Biochemist: A phenylalanine on one of the target's strands faces both of the binder's first two helices. What are these proteins?

The target is a Knr4/Smi1-like domain-containing protein from Enterococcus: MSSKIIWNFSKGTLTGQEISYAENTLGIKYPQDYIEVVSKYNGGFPEPDTFVINSREEMINNLINLKADINYNIFQIVEAVSDRLVSGIIPFGRDAGGNLICFDYRSSQNPTIVFWDHEIAGGGDLEEAITPICETFTDFLNMLHEASEE

The starting minibinder is: SQEEINRGIHALAKLFVRAVKYAEEHGKVSEEAKASIQEYADLLLELLDSVLTAEQIRLIREMIDLIKSNKFLKKVIPEKKIKELEEALKKYEQ

Co-folded model of the target and the binder:
């Protein structure tokens, strides 16, 4: 657990059954470093929340909550974008603009972290919508910093 | 706790401003972004169930006023929710 991140608006803890339900429904196994965080801070909004991709600042709102009975859950989000999401790309975070931060399982059961651009995907360029961010969920959290003063 | 409430208020203020900036840059609010903005409004209403200081009330007033005046936010947040937020805040402003 990163001690430098404060999680706002957590929707509570997750049980192993709730995690397994999401895994089975999505057809994947979540990495353990993600499970350790999301099980304590389900749906949480990190502070700081800014990262850099291709020399451009991007921001994460929150971890997508995994409980089916809470609004704005992973199942609703995946259903909403499934026609524009390449197989093997599983969202775990969202931003204010409709972009997603995702696990990329296409090359390994140990996923890397990628950015999904909703405008590019909406234009039909599904592969081009995906941009690498980093290797692990922990690496992603360690990238988070305060936004530039502008 | 008051620390958690204060952080939540400031986080929401940042999230609303960020959502407006993103919408202005793109000229619209995407369907995916609607859900985020609606969640911010839900979270703001939840904070209004807390015991709030005068400064916290003032910051929340600024956020509700932004919601009511901004063309992107007021289109996305249901009028019923805006009324709920206003009514909840007015209890503190009396």
């Amino acid at each position: 657990m990163s001690s430098k991140i404060i999680w706002n608006f957590s929707k509570g803890t997750l049980t192993g059954q709730e995690i397994s339900y999401a895994e089975n429904t999505l057809g994947i196994k979540y990495p353990q470093d993600y499970i350790e965080v999301v099980s304590k801070y389900n749906g949480g909004f990190p502070e700081p929340d800014t990262f850099v991709i291709n020399s451009r600042e991007e921001m994460i709102n929150n971890l997508i909550n995994l409980k089916a009975d809470i609004n704005y859950n992973i199942f609703q989000i995946v259903e909403a974008v499934s026609d524009r999401l390449v197989s093997g790309i599983i969202p775990f975070g969202r931003d204010a603009g409709g972009n997603l931060i995702c696990f990329d399982y296409r090359s390994s059961q140990n996923p890397t972290i990628v950015f999904w651009d909703h405008e590019i995907a909406g234009g039909g360029d599904l592969e081009e919508a995906i941009t690498p961010i980093c290797e692990t969920f922990t690496d992603f959290l360690n990238m988070l910093h305060e936004a530039s003063e502008e | 706790s008051q620390e958690e409430i204060n952080r939540g208020i400031h986080a929401l203020a940042k999230l609303f401003v960020r959502a407006v900036k993103y919408a202005e840059e793109h000229g619209k609010v995407s369907e995916e972004a609607k859900a985020s903005i609606q969640e911010y409004a839900d979270l703001l209403l939840e904070l209004l169930d807390s015991v709030l200081t005068a400064e916290q009330i003032r910051l929340i007033r600024e956020m509700i006023d932004l919601i009511k005046s901004n063309k992107f936010l007021k289109k996305v947040i249901p009028e019923k929710k805006i009324k709920e937020l206003e009514e909840a805040l007015k209890k503190y402003e009396q």

Structural biologist: That residue is the target's Phe45. Every structure and binding effect here is computed, a presumably reasonable guess with no measurement behind it.

Biochemist: What does the first step, A35E, A54E and Q56E, do?

Structural biologist: Predicted affinity is essentially unchanged, so the start remains the current lead. Glu35 on helix 2 rests against the target's Tyr72, as alanine does. The other two, on helix 3, make no lasting target contact.

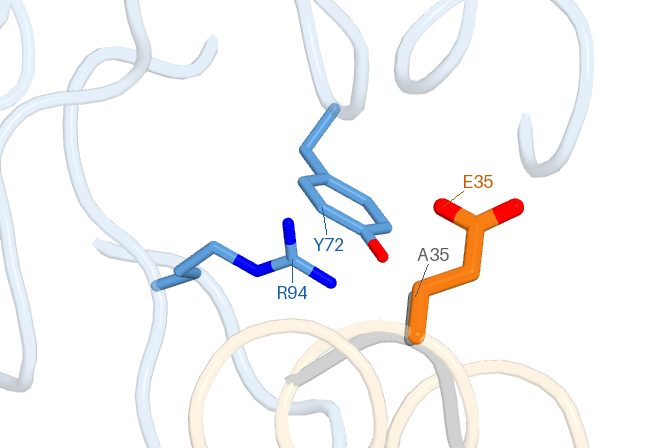
A35E near the target's Tyr72 and Arg94, with the old side chain gray, the new one orange and target residues blue. Each close-up shows one of several predicted models, with close polar atoms joined by dashes; the text goes by what most predictions agree on, which may be fewer bonds.

Biochemist: And A11L, on helix 1?

Structural biologist: It is expected to help, and joins the current lead. Alanine only grazes the target's Asn8 and Phe9, whereas leucine settles against both and reaches Phe45, probably filling a hydrophobic gap. The binder's Arg7 also gains a hydrogen bond to the target's Asn8.

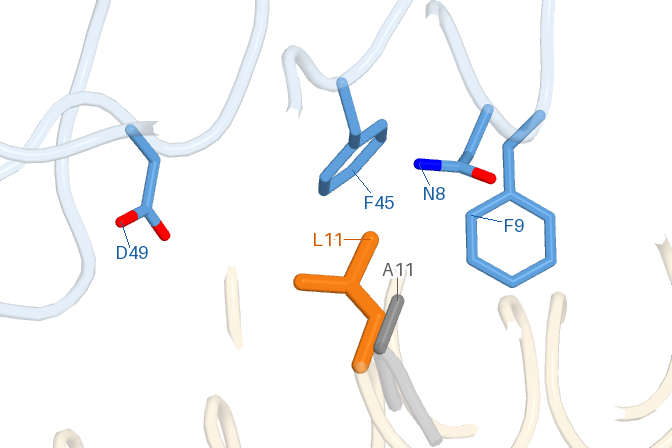
A11L with the target's Asn8, Phe9, Phe45 and Asp49.

Biochemist: What about L47F, on helix 2?

Structural biologist: The modelled interaction gets weaker. Either side chain meets the target's Phe9, but the binder's Leu11 trades the target's Phe45 for Glu47. The ring may crowd the hydrophobic cluster.

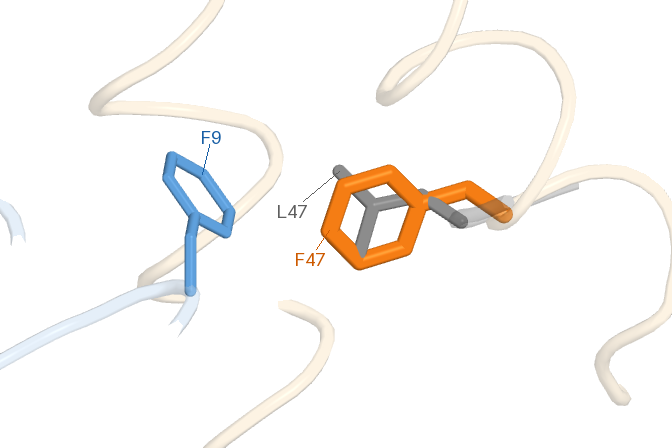
L47F beside the target's Phe9.

Biochemist: S30M, in the loop between those helices?

Structural biologist: The predicted effect is negative. Serine hydrogen-bonds to the backbone of the target's Gly97. Methionine leans on the target's His118 instead, which apparently cannot make up for the missing hydroxyl.

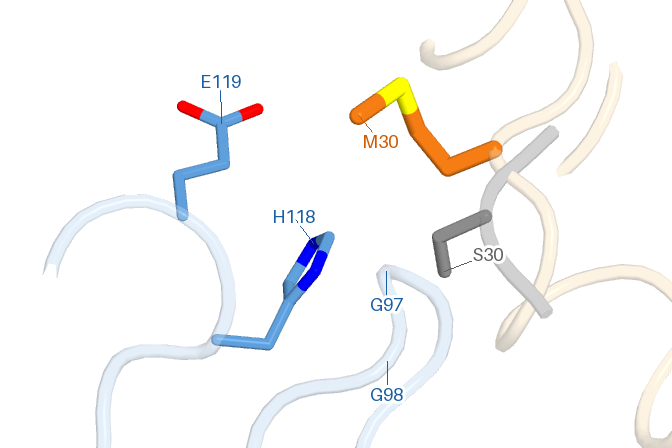
S30M with the target's Gly97, Gly98, His118 and Glu119.

Biochemist: How do L11F, E32R and Y40Q fare together?

Structural biologist: Predicted affinity decreases sharply. Phe11 loses the target's Phe9. On helix 2, Arg32 gives up glutamate's salt bridge to the target's Arg84, and Gln40 loses tyrosine's hydrogen bond to the target's Asn61. Any of these could be responsible.

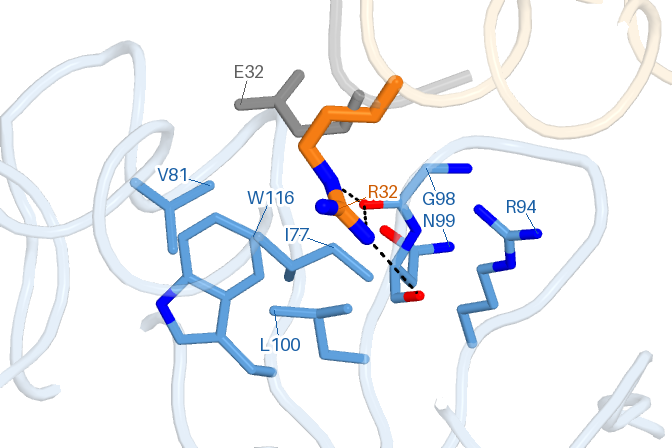
E32R amid the target's Val81, Arg94 and Gly98.

Biochemist: And L15I, K21M and A33V?

Structural biologist: They are expected to hurt badly. Ile15 keeps the target's Phe45 and adds Asn61, while position 21 stays out of contact. Val33, like alanine, sits on the target's Gly97, but the binder's Ser30 and Ser36 lose their hydrogen bonds to the target backbone. Valine may be too bulky there, though it isn't tested alone.

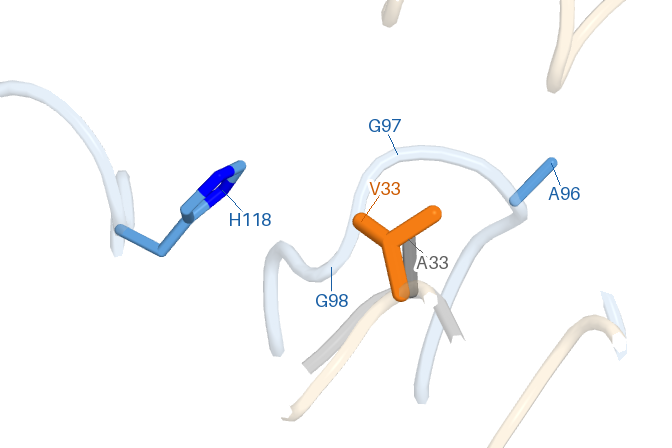
A33V facing the target's Ala96, Gly97 and Gly98.

Biochemist: R7K keeps the charge on helix 1. What happens?

Structural biologist: It is predicted to weaken binding greatly. Arginine lies along the target's Ile6 and hydrogen-bonds to Asn8, whereas lysine only brushes them. The guanidinium's reach and shape seem to matter beyond its charge.

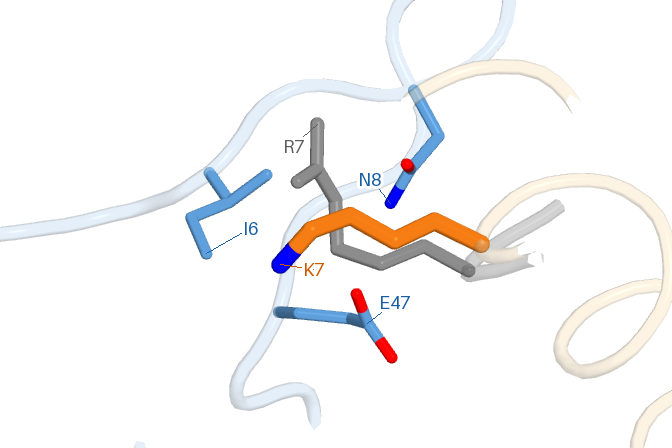
R7K with the target's Ile6, Asn8 and Glu47.

Biochemist: What of K14H, further along?

Structural biologist: Predicted affinity decreases. Lysine's salt bridge to the target's Asp49 becomes a hydrogen bond. Histidine is mostly neutral, so it probably suits that carboxylate less well.

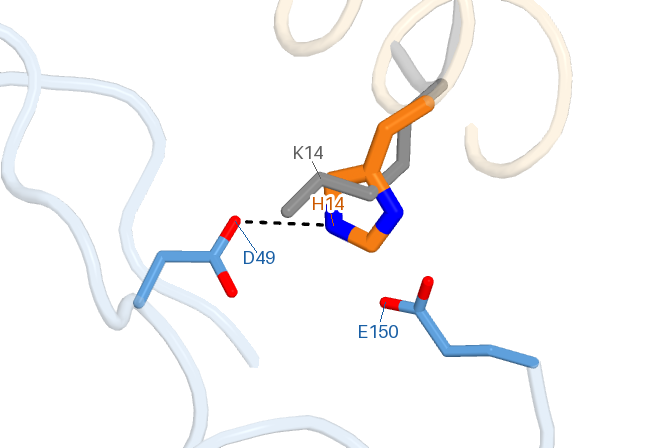
K14H near the target's Asp49 and Glu150.

Biochemist: L12Q, on the same helix?

Structural biologist: The modelled interaction gets much weaker. Glutamine still touches the target's Phe9, but the binder's Glu39 and Tyr40 lose packing against the target's Phe45 and Asn61, respectively. A polar amide here may unsettle how the helices sit together.

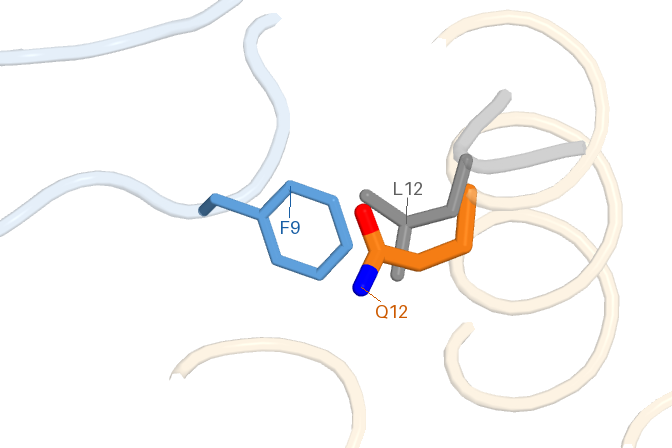
L12Q beside the target's Phe9.

Biochemist: And D42I, on helix 2?

Structural biologist: That is expected to hurt. Aspartate hydrogen-bonds to the target's Tyr72; isoleucine's side chain cannot, and hardly reaches it. The binder's Ser36 also loses its bond to the target's Asp95 backbone, suggesting a looser helix.

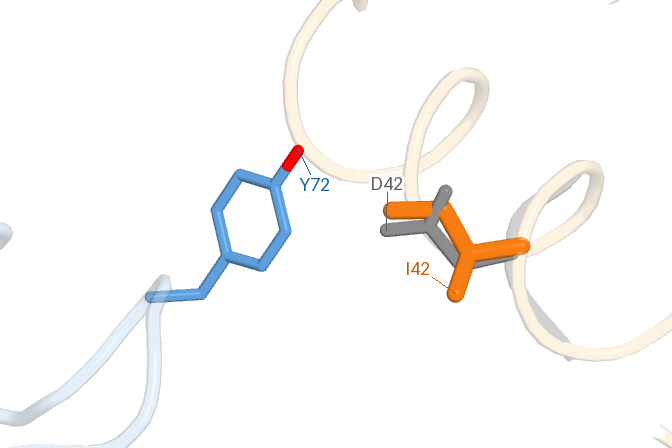
D42I beside the target's Tyr72.

Biochemist: What comes of R18F, H26R and E32W?

Structural biologist: The predicted effect is strongly negative. Phe18 and Trp32 add packing but forfeit salt bridges to the target's Asp49 and Arg84, respectively, while Arg26 gains one to the target's Glu119. The lost pairs may outweigh the gains, but the edits can't be separated.

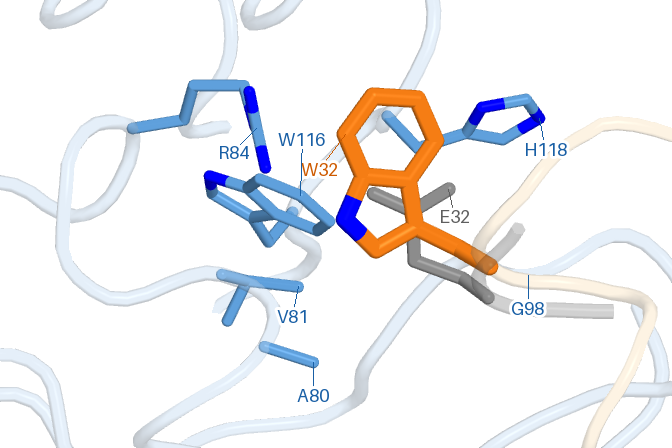
E32W among the target's Val81, Arg84, Gly98 and His118.

Biochemist: How about L12I?

Structural biologist: It is predicted to weaken binding, though less than glutamine. Contact with the target's Phe9 persists, yet the binder's Glu39 and Tyr40 lose the same packing as with L12Q. Leucine's shape appears to count as well as its hydrophobicity.

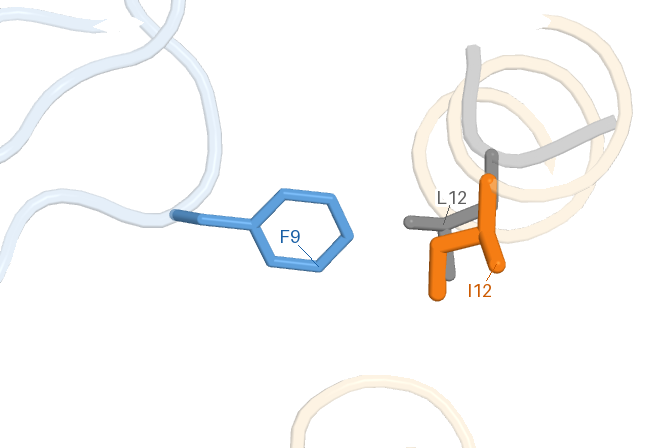
L12I next to the target's Phe9.

Biochemist: And E39H, midway along helix 2?

Structural biologist: The modelled interaction gets stronger, and His39 enters the current lead. Glutamate's salt bridges to the target's Lys11 and Arg94 go, but histidine keeps Phe45 and Tyr72 and adds a backbone hydrogen bond with Tyr72. The binder's Glu46 takes over the target's Lys11. A ring may fit between these aromatics better than a partly buried charge.

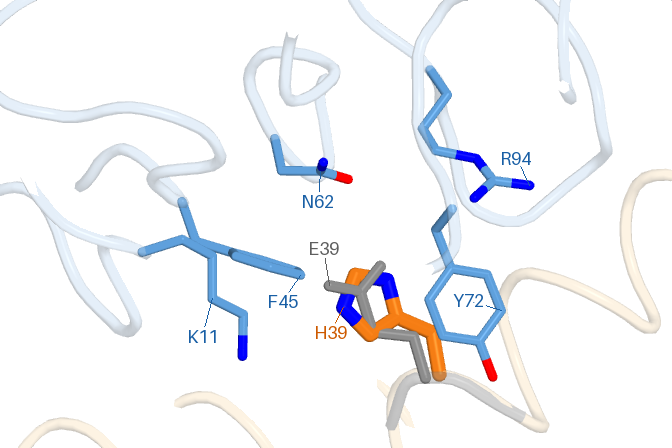
E39H with the target's Lys11, Phe45, Tyr72 and Arg94.

Biochemist: What if H39E reverses that, alongside A35E and A54E?

Structural biologist: Predicted affinity decreases, even though Glu35 and Glu39 both pair with the target's Arg94, and Glu39 regains the target's Lys11. Position 54 remains out of contact. A35E and A54E belong to the neutral first step, so losing histidine is the likeliest cause.

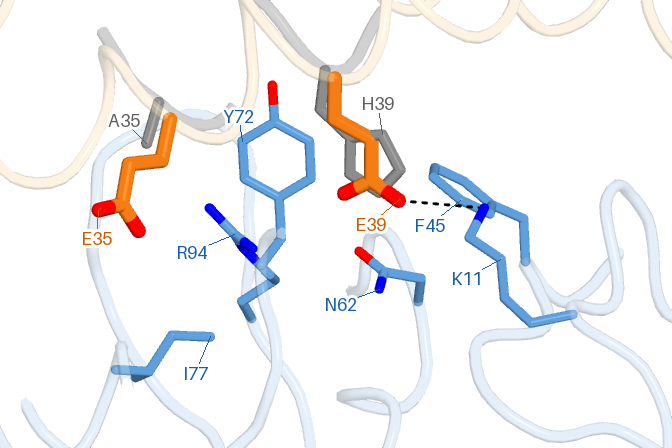
H39E and A35E with the target's Lys11, Phe45, Tyr72 and Arg94.

Biochemist: Next, K14L, Q38K and L43I?

Structural biologist: Together they are expected to hurt. Leu14 abandons the target's Asp49, while Lys38 gains a backbone hydrogen bond with the target's Tyr72. Ile43 retains the target's Phe9 and Phe45, but the binder's Leu11 slips off Phe45 and Leu12 off Phe9. Either the lost charge or the disturbed cluster could explain it.

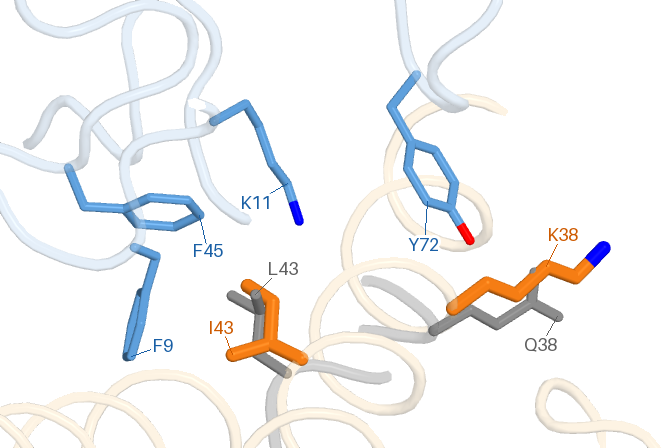
L43I and Q38K with the target's Phe9, Phe45 and Tyr72.

Biochemist: L66F, on helix 3?

Structural biologist: The modelled interaction is about as strong as before, and the current lead stays. Neither side chain engages the target.

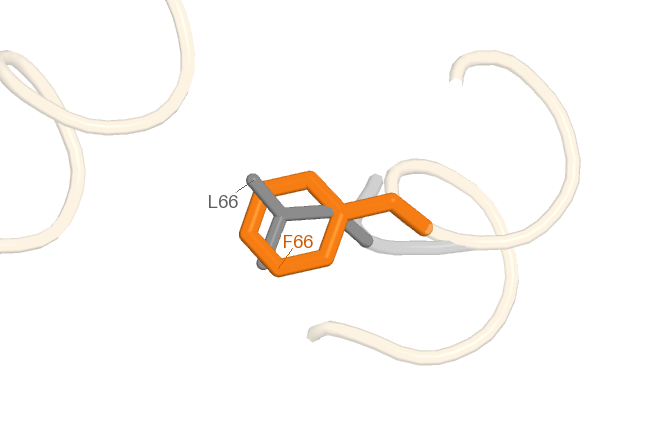
L66F, with no target residue close enough to draw.

Biochemist: And A35Q, Q38L and K80E?

Structural biologist: They are predicted to strengthen binding, and all three are kept. Gln35, like alanine, only skims the target's Tyr72 and Arg94, and Glu80 on helix 5 makes no lasting contact. Leu38 gains a backbone hydrogen bond with the target's Tyr72, but so does Lys38 in a step that fares worse. The contacts don't settle which edit matters.

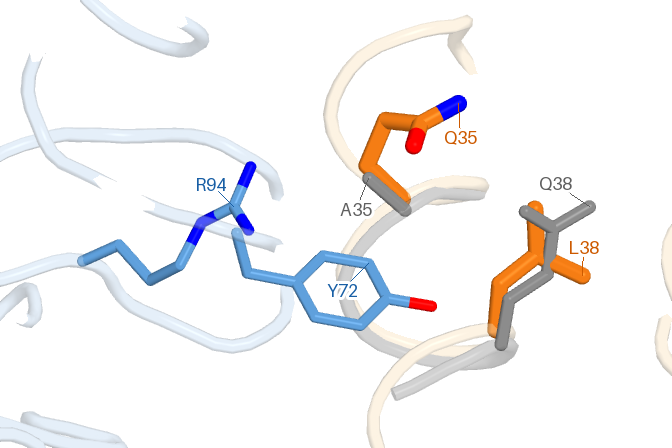
Q38L and A35Q near the target's Tyr72 and Arg94.

Biochemist: Which design is best overall?

Structural biologist: This one, carrying A11L, A35Q, Q38L, E39H and K80E. Its modelled interface is confident, and its predicted binding is far stronger than the start's.

Its sequence is: SQEEINRGIHLLAKLFVRAVKYAEEHGKVSEEAKQSILHYADLLLELLDSVLTAEQIRLIREMIDLIKSNKFLKKVIPEEKIKELEEALKKYEQ

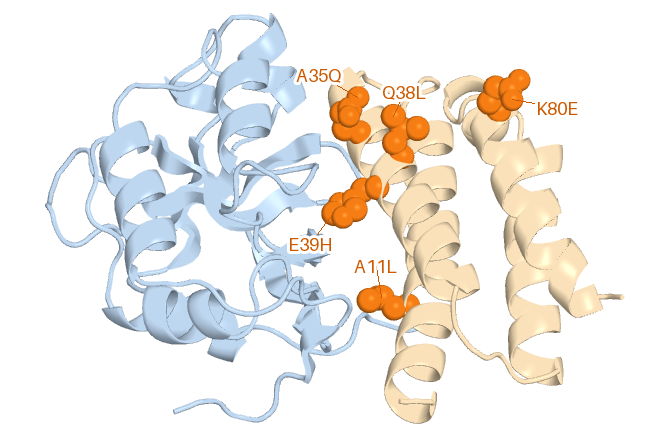
The final complex, target pale blue and binder pale orange, with side chains that differ from the start as orange spheres.

Biochemist: So what does this target want from a binder?

Structural biologist: The predictions favor leucines over its Phe9 and Phe45, from binder positions 11, 12, 15, 43 and 47, and histidine at 39 against its Phe45 and Tyr72. Around these, they favor polar partners: the binder's Arg7 for the target's Asn8, Asp42 for Tyr72, a small Ser30 near Gly97 and His118, and Lys14 near Asp49, though that salt bridge is missing from the final model. Evidence for keeping the binder's Leu15, Arg18, Glu32, Ala33, Tyr40 and Leu43 comes only from combined edits.

They disfavor polar, beta-branched or aromatic replacements for those leucines, lysine at 7, and hydrophobic replacements for the polar partners. More salt bridges alone do not ensure stronger predicted binding, and the helix 3 edits tried offer no gain.